The target was a bacterial DNA-binding transcriptional regulator of the MarR family.

Target sequence: MISEEEMQIWHMWKSSYTNIFGRVVKDMFEQTGLSEGDFGILDRLDLYGKGKLRQQELADSMDWTKSRLSHHLTRMEKRGLVLREPLETERGVQVITTSAGKSALNNARPVVSVAIREHFLELLTEQDIDSITNLAERAKAKS

Starting minibinder sequence: SDYLFTVIISRRFNEESGEVEIKVKADSVSDVGFVLDIVQGEFPELKLSPDGLELTIIGKISDEEFERIKKLLKEDGVNVEEREEQ

Predicted starting complex, target first:
Amino acid sequence: MISEEEMQIWHMWKSSYTNIFGRVVKDMFEQTGLSEGDFGILDRLDLYGKGKLRQQELADSMDWTKSRLSHHLTRMEKRGLVLREPLETERGVQVITTSAGKSALNNARPVVSVAIREHFLELLTEQDIDSITNLAERAKAKS
Amino acid sequence: SDYLFTVIISRRFNEESGEVEIKVKADSVSDVGFVLDIVQGEFPELKLSPDGLELTIIGKISDEEFERIKKLLKEDGVNVEEREEQ
């Protein structure tokens, strides 16, 4: 059993992450109309696929179930941000960013950058950055 | 499990504006984002709470439209628990 003090450290971590992440997502949505899921999909399509990825690869990269991703892509297609096409030589579906989706991503990136700076980076001391870096490295090593 | 996640939904009438406010609360920012994506484009005024855990839908929303919101959420795998607010 962990102590009450140890449980409080866990709660402080979760609460801080939720508040910071929530503020970034709120700023992005209010200024761009993109949800966290919209941005995440468009960003990954660009960074990992040059505007297109197999639907299964996209789901894996987001750690989303196939069902969750499929529902989200359907709504994004209706908004003209992406489209889906069958692969010609393989089984499966390719997700492709439209020109409207590329424009939306390009407009959103500076908004997200400012929000991360305001709600996260400006809170950090040098010691905080070191601690976060060291913690992240230790957490990664255990996987 | 039977559901992707659970939300708490409530509504109140704002006598000053003459509009209904529907609040949808979830346990994570991503789950609220899922709800937002379902209702986005169907309602003109949507607001997120500062922590991202609550979505407010604002407008002249009938009882029938409120039931439709709940139905849309349930059809997409969201468990909806209704709570009264005054």

Nothing was measured in the laboratory: all structures and all effects on binding were computational predictions.

For p.Ser49Pro in a binder loop, the predicted verdict was improved binding over the starting design, which served as the initial reference. Ser49 had only grazed target Lys26, and Pro49 made no persistent contact. However, the adjacent binder Pro50 now lay against target Lys26 and Phe29, while binder Leu46 left Phe29 and hydrogen bonds were lost from binder Gln40 to target Gly33 and from the binder Leu48 backbone to Lys26. Proline restricts the backbone and may have settled the loop in a more suitable shape. This design became the reference.

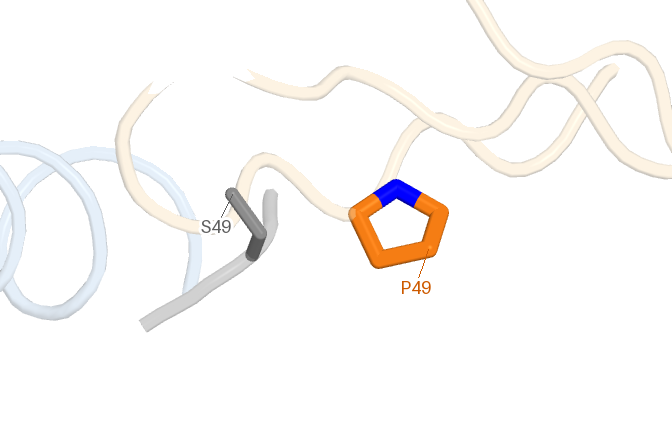
The p.Ser49Pro site, with the old binder overlaid on the new pose, the old side chain gray and the new one orange; target residues, blue in close-ups, are too distant to appear here. These views use one predicted model apiece and draw its polar contacts as dashes; the text follows the consensus of the predictions, so the two can differ.

With p.Val35Ala in binder helix 1, predicted binding stayed about level. Neither valine nor alanine had a lasting contact with the target, so trimming the side chain apparently cost the interface little. The mutation was not kept.

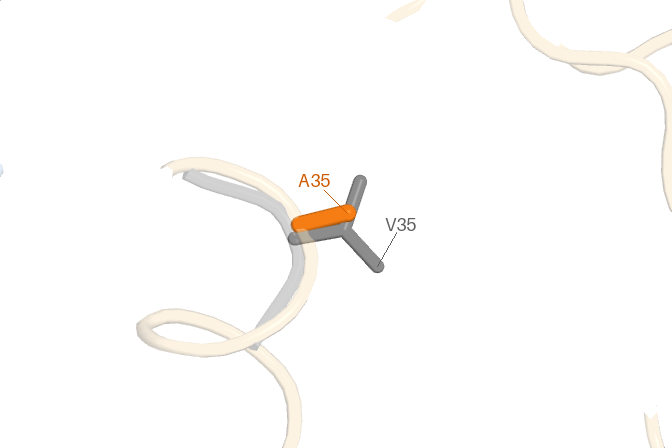
The p.Val35Ala site, with no target residue near enough to draw.

The mutation p.Ile38Glu, also in helix 1, was predicted to weaken binding greatly relative to the reference. Ile38 had only brushed target Arg75, and the mutant could not be placed reliably on the target. Although glutamate might pair with arginine, a charge in place of a hydrophobic side chain may instead have disturbed the binder's own packing. The reference was retained.

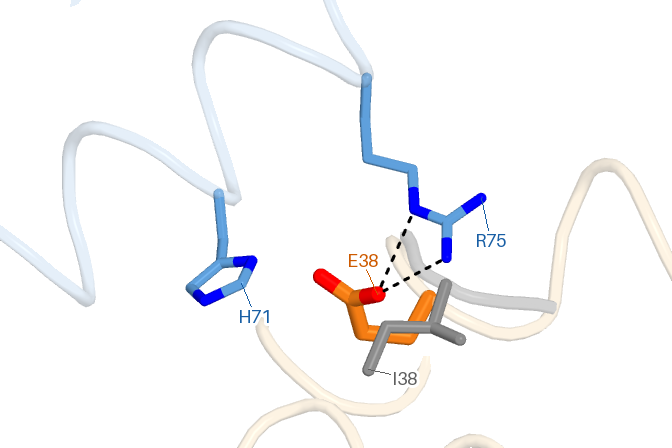
The p.Ile38Glu site with target His71 and Arg75.

In the model, p.Asp76Glu in binder helix 2 appeared to boost binding. Asp76 had formed a salt bridge with target Arg75. Glu76 preserved it and also hydrogen-bonded to and rested against target His71, probably because the extra methylene extended its reach. Elsewhere, binder Gln40 gained a hydrogen bond to target Arg79 but left Phe29, and binder Pro50 lost its packing with target Lys26. The mutation was carried forward.

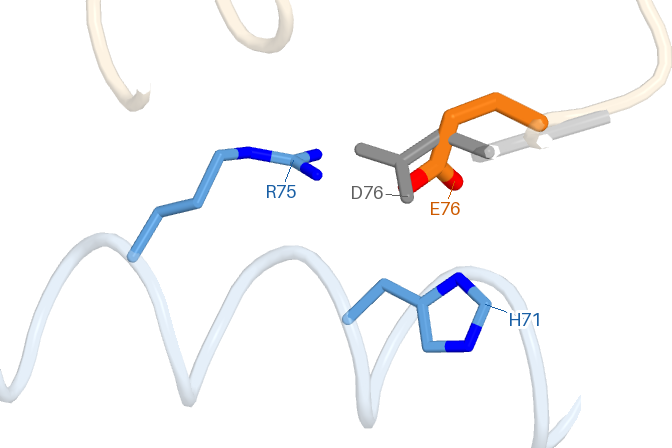
The p.Asp76Glu site with target His71 and Arg75.

When p.Phe34Tyr was made in helix 1, binding was expected to be poorer. Phe34 had lain against target Arg68, whereas Tyr34 contacted target His71, His72 and Arg75 and hydrogen-bonded to Arg75. Among other shifts, binder Asp31 gained a salt bridge to Arg68, but hydrogen bonds from the binder Asp37 backbone to Arg75 and from binder Gln40 to target Arg79 disappeared. The hydroxyl may have drawn the ring to a site where it competed with existing interactions. The design was set aside.

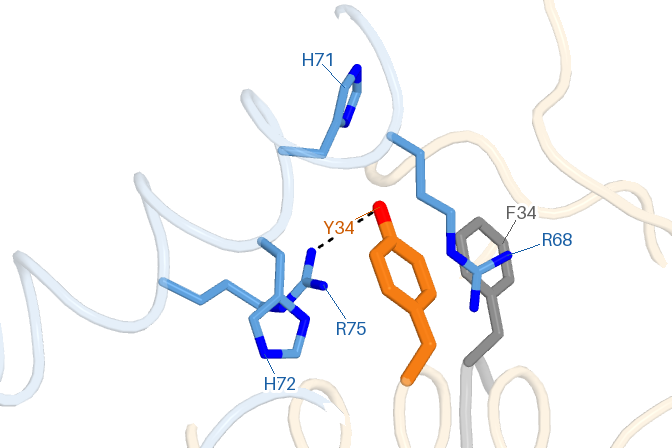
The p.Phe34Tyr site with target Arg68, His71, His72 and Arg75.

Carrying p.Val29Ile in helix 1, the design was modelled as a weaker binder than the reference. Val29 had fitted against target Thr18, Phe21, Gly22 and Val25, and Ile29 retained all but Thr18. Binder Ser30 switched its hydrogen bond from target Glu36 to Arg68, and binder Asp37 and Gln40 lost theirs to target Arg75 and Arg79, respectively. The added bulk plausibly nudged the helix away from these polar partners. Valine was kept.

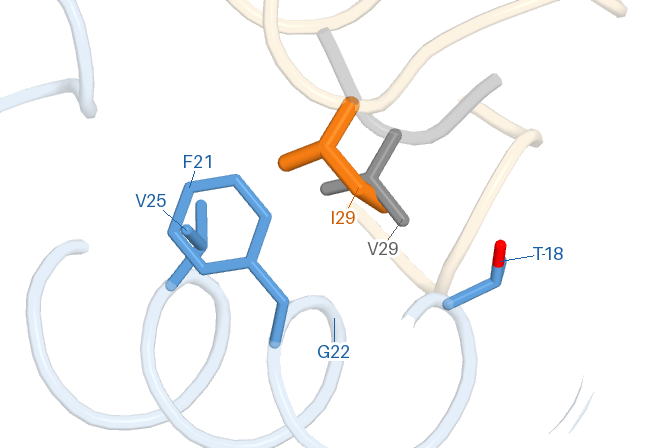
The p.Val29Ile site with target Thr18, Phe21, Gly22 and Val25.

For p.Val29Asn, the computed verdict was much worse binding. No dependable arrangement of the complex emerged, so new contacts could not be assigned. Valine had covered a largely nonpolar patch around target Phe21 and Val25, where an amide would presumably shed water without finding good hydrogen-bond partners. The reference stood.

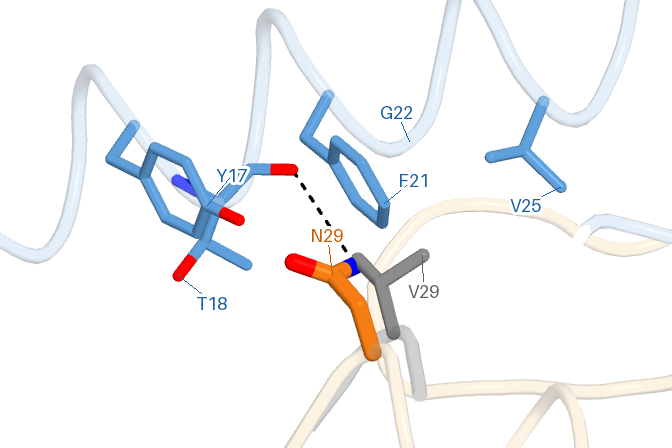
The p.Val29Asn site with target Tyr17, Thr18, Phe21, Gly22 and Val25.

With p.Glu76Asn in helix 2, predicted binding fell sharply. Asn76 made a hydrogen bond to target Arg75 in place of the salt bridge and no longer engaged target His71; binder Gln40 also lost its bond to target Arg79. Asparagine is about as long as the original aspartate but neutral, so the series suggested that both charge and reach mattered. Glutamate remained.

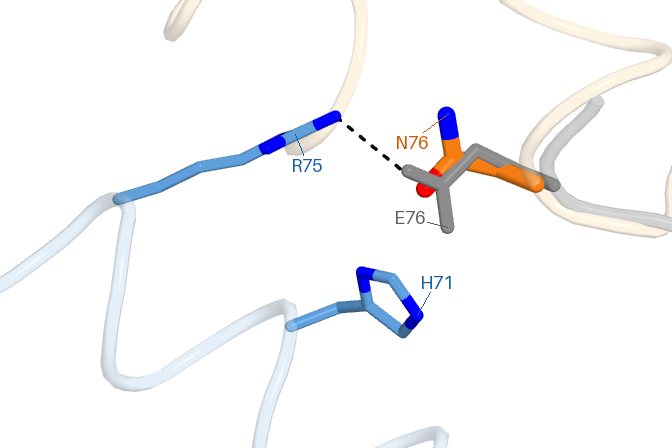
The p.Glu76Asn site with target His71 and Arg75.

The mutation p.Ile38Val in helix 1 left predicted binding essentially unchanged from the reference. Valine, like isoleucine, made only glancing contact with target Arg75. Set beside the glutamate result, this suggested that nonpolar character mattered more here than exact size. Isoleucine was retained.

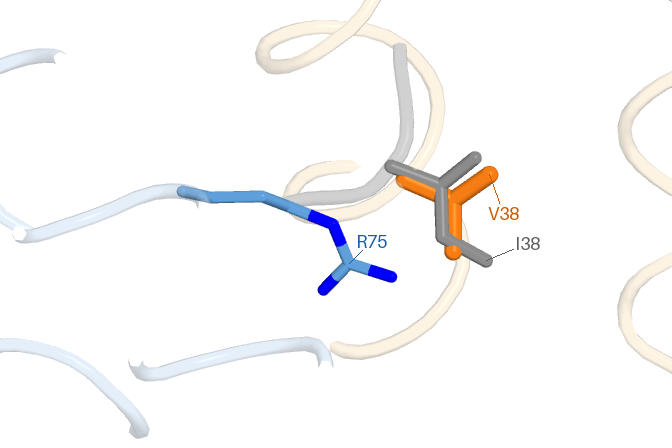
The p.Ile38Val site with target Arg75.

By the computation, p.Lys25Arg in binder strand 2 appeared neutral. The exchange preserved a positive charge at a position where neither side chain engaged the target consistently. It was not adopted.

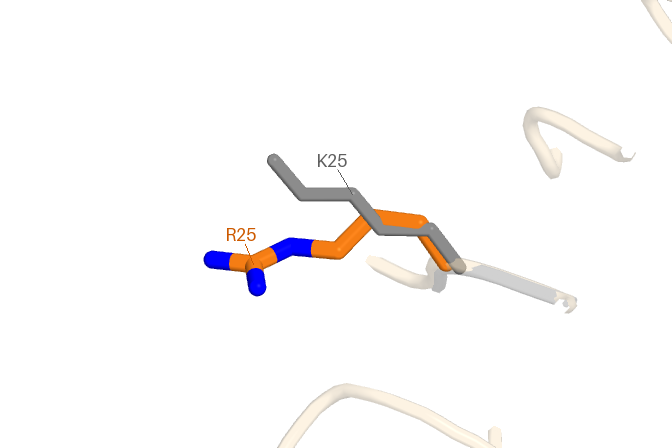
The p.Lys25Arg site, with no target residue within drawing distance.

When p.Leu36Tyr was made in helix 1, binding was expected to be far poorer. Leu36 had rested on target Phe29, and the tyrosine design had no trustworthy bound position. A larger, rigid ring ending in a polar hydroxyl may not have fitted where leucine made a compact hydrophobic contact. The reference was unchanged.

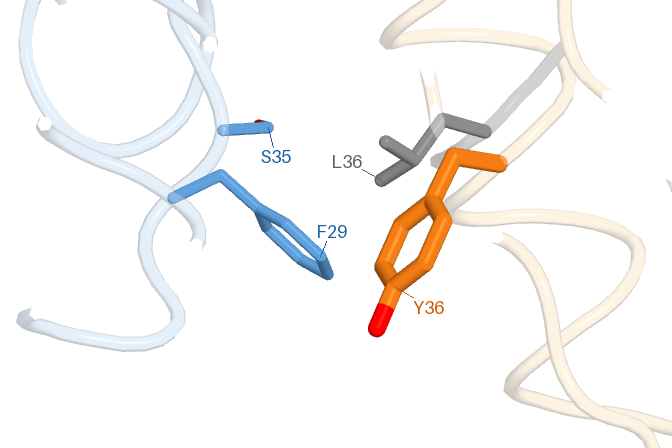
The p.Leu36Tyr site with target Phe29 and Ser35.

Carrying p.Ser30Arg in helix 1, the design was predicted to bind more weakly than the reference. The hydrogen bond from Ser30 to target Glu36 became a salt bridge, so the contacts alone did not explain the decline. The cost of ordering and desolvating a long, charged side chain may have outweighed the pairing. The mutation was dropped.

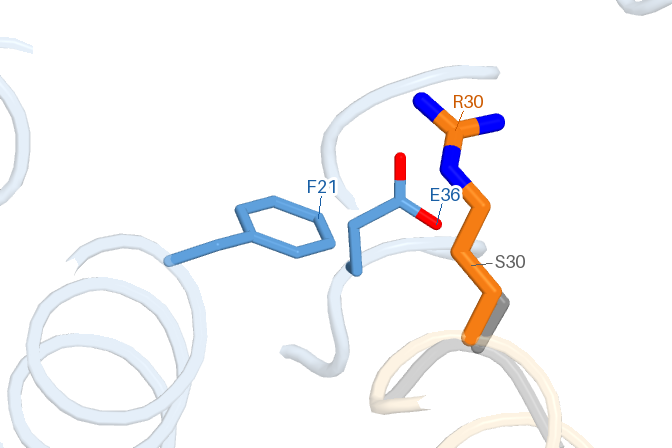
The p.Ser30Arg site with target Phe21 and Glu36.

For p.Ser30His, the modelled verdict was improved binding. His30 kept serine's hydrogen bond to target Glu36, added another to target Tyr17, and nestled against the rings of Tyr17 and Phe21. Neighbouring binder Val29 lost contact with target Thr18, Gly22 and Val25. Imidazole combines hydrogen bonding with a compact aromatic face, which probably suited this mixed site better than either serine or arginine. This design became the reference.

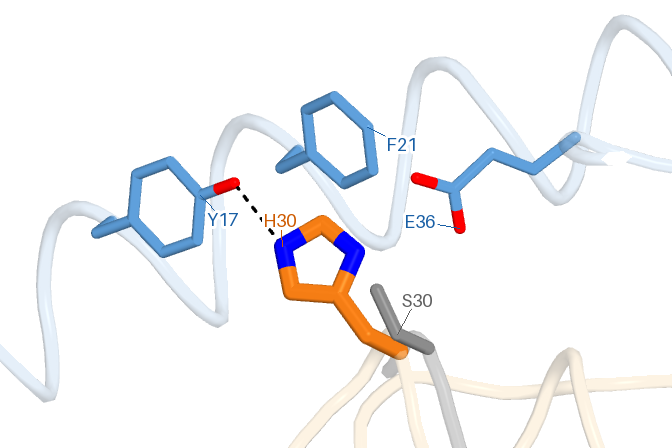
The p.Ser30His site with target Tyr17, Phe21 and Glu36.

With p.Gln40Arg in helix 1, predicted binding rose. Gln40 had hydrogen-bonded to target Arg79. Arg40 instead lay along target Phe29, hydrogen-bonded to the target Gly33 backbone and formed a salt bridge with target Asp38. These gains apparently outweighed the like charge of nearby Arg79, and the arginine may also have eased repulsion between binder Asp37 and target Asp38. The mutation was carried forward.

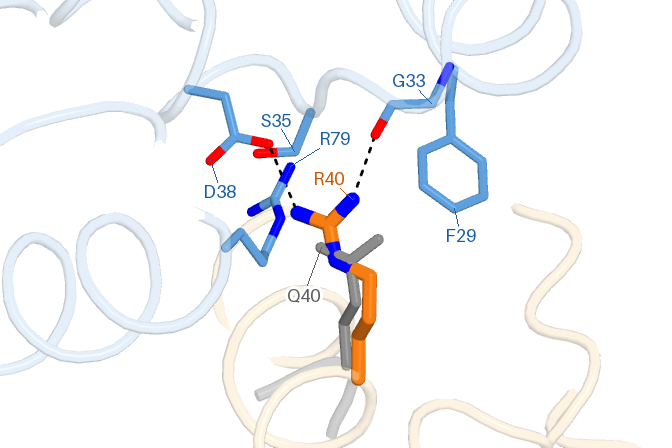
The p.Gln40Arg site with target Phe29, Gly33, Ser35, Asp38 and Arg79.

The mutation p.Asp37Thr in helix 1 was computed to weaken binding severely relative to the reference. Asp37 had hydrogen-bonded to target Ser35 and His72, pressed against His72 and bonded through its backbone to target Arg75. The threonine design could not be positioned with any certainty. Although the mutation removed a negative charge near target Asp38, a branched side chain with a lone hydroxyl probably could not replace the carboxylate's network, and threonine is also a poor helix former. Aspartate was kept.

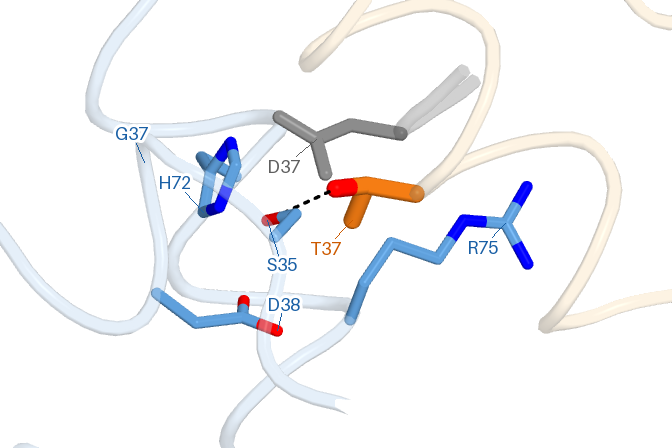
The p.Asp37Thr site with target Ser35, Gly37, Asp38, His72 and Arg75.

In the model, p.Lys74Arg in helix 2 appeared to have little effect on binding. Neither residue held a contact with the target. Binder Val29 regained its contact with target Thr18 without evident benefit, and the reference stood.

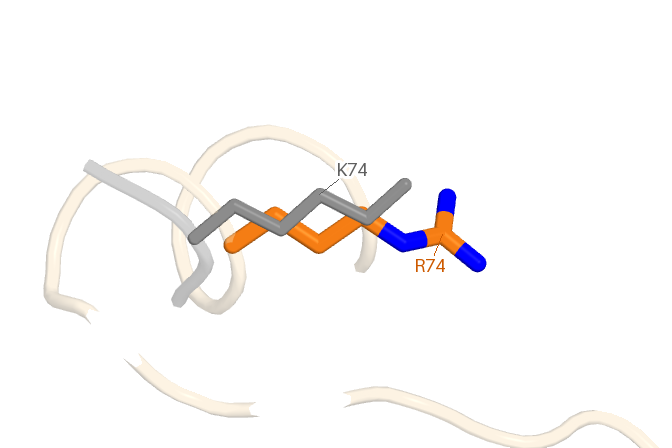
The p.Lys74Arg site, with no target residue close enough to show.

When p.Leu36Phe was made in helix 1, binding was expected to be poorer. Phe36 kept leucine's contact with target Phe29 and also reached target Ser35, but binder Pro50 lost its packing against target Lys26 and Phe29 and its backbone hydrogen bond to Lys26. The ring may have crowded the loop off their shared surface, consistent with the larger penalty for tyrosine. Leucine remained.

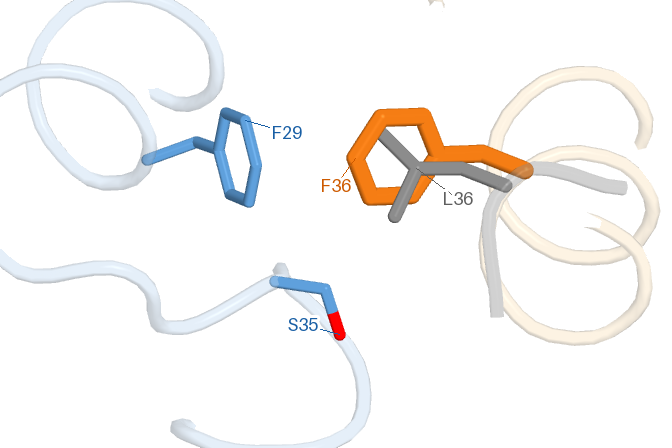
The p.Leu36Phe site with target Phe29 and Ser35.

Carrying p.Lys25Arg, now in a background containing His30 and Arg40, the design was predicted to bind much like the reference. The strand position again had no lasting contact with the target. Binder Val29 regained target Thr18 and Gly22, while binder Pro50 lost its backbone hydrogen bond to target Lys26. The mutation was not kept.

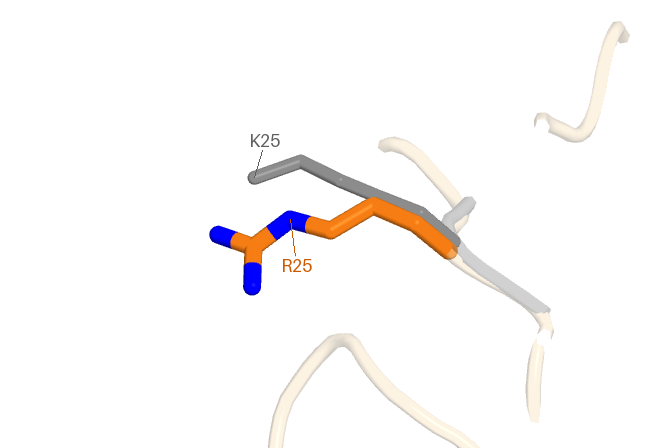
The p.Lys25Arg site, with no target residue near enough to draw.

For p.Glu85Ala, in the loop at the binder's C terminus, the predicted verdict was steady binding. Neither glutamate nor alanine made a persistent contact, so this charge apparently contributed little to recognition. The reference was retained.

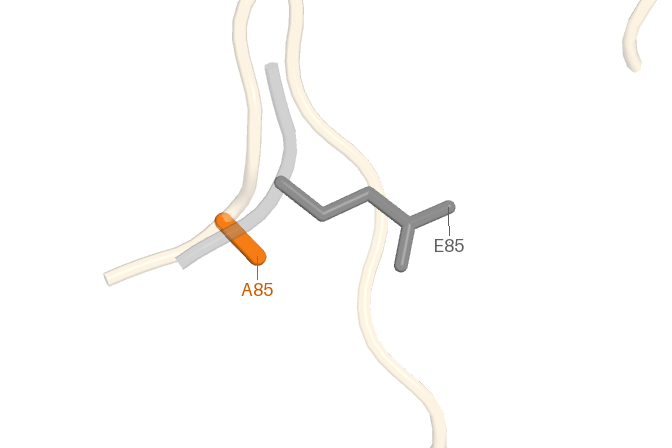
The p.Glu85Ala site, with no target residue within drawing distance.

The best design overall was p.Ser49Pro + p.Asp76Glu + p.Ser30His + p.Gln40Arg. It was predicted to bind far better than the starting design, and its interface was modelled with confidence.

Final minibinder sequence: SDYLFTVIISRRFNEESGEVEIKVKADSVHDVGFVLDIVRGEFPELKLPPDGLELTIIGKISDEEFERIKKLLKEEGVNVEEREEQ

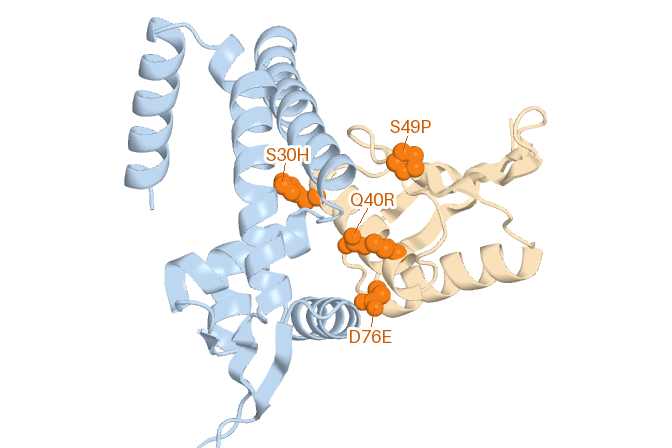
The whole final complex, with the target pale blue, the binder pale orange and the side chains that differ from the start shown as orange spheres.

Taken together, the predictions favored an interface carried by binder helix 1 and supported by a loop and helix 2. Its nonpolar positions preferred closely matched side chains: Val29 against target Phe21, Phe34 against target Arg68 and Leu36 against target Phe29. Its polar positions preferred residues able to serve several partners, namely His30 for target Tyr17, Phe21 and Glu36; Asp37 for target Ser35 and His72; and Arg40 for target Phe29, Gly33 and Asp38. In helix 2, the longer acidic side chain of Glu76 was favored for spanning target His71 and Arg75. In the loop, Pro49 seemed to help indirectly, with binder Pro50 lying on target Lys26 and Phe29 and binder Leu53 on target Thr18.

The predictions disfavored extra bulk or polarity at binder position 29, arginine at 30, tyrosine at 34, aromatic rings at 36, threonine at 37, glutamate in place of an aliphatic residue at 38 and a short, neutral amide at 76. The mutations tried at binder positions 25, 35, 74 and 85, which did not engage the target, made little difference. A new contact was not sufficient in itself: Arg30, Tyr34 and Phe36 each gave the binder a new interaction, yet each lowered predicted binding.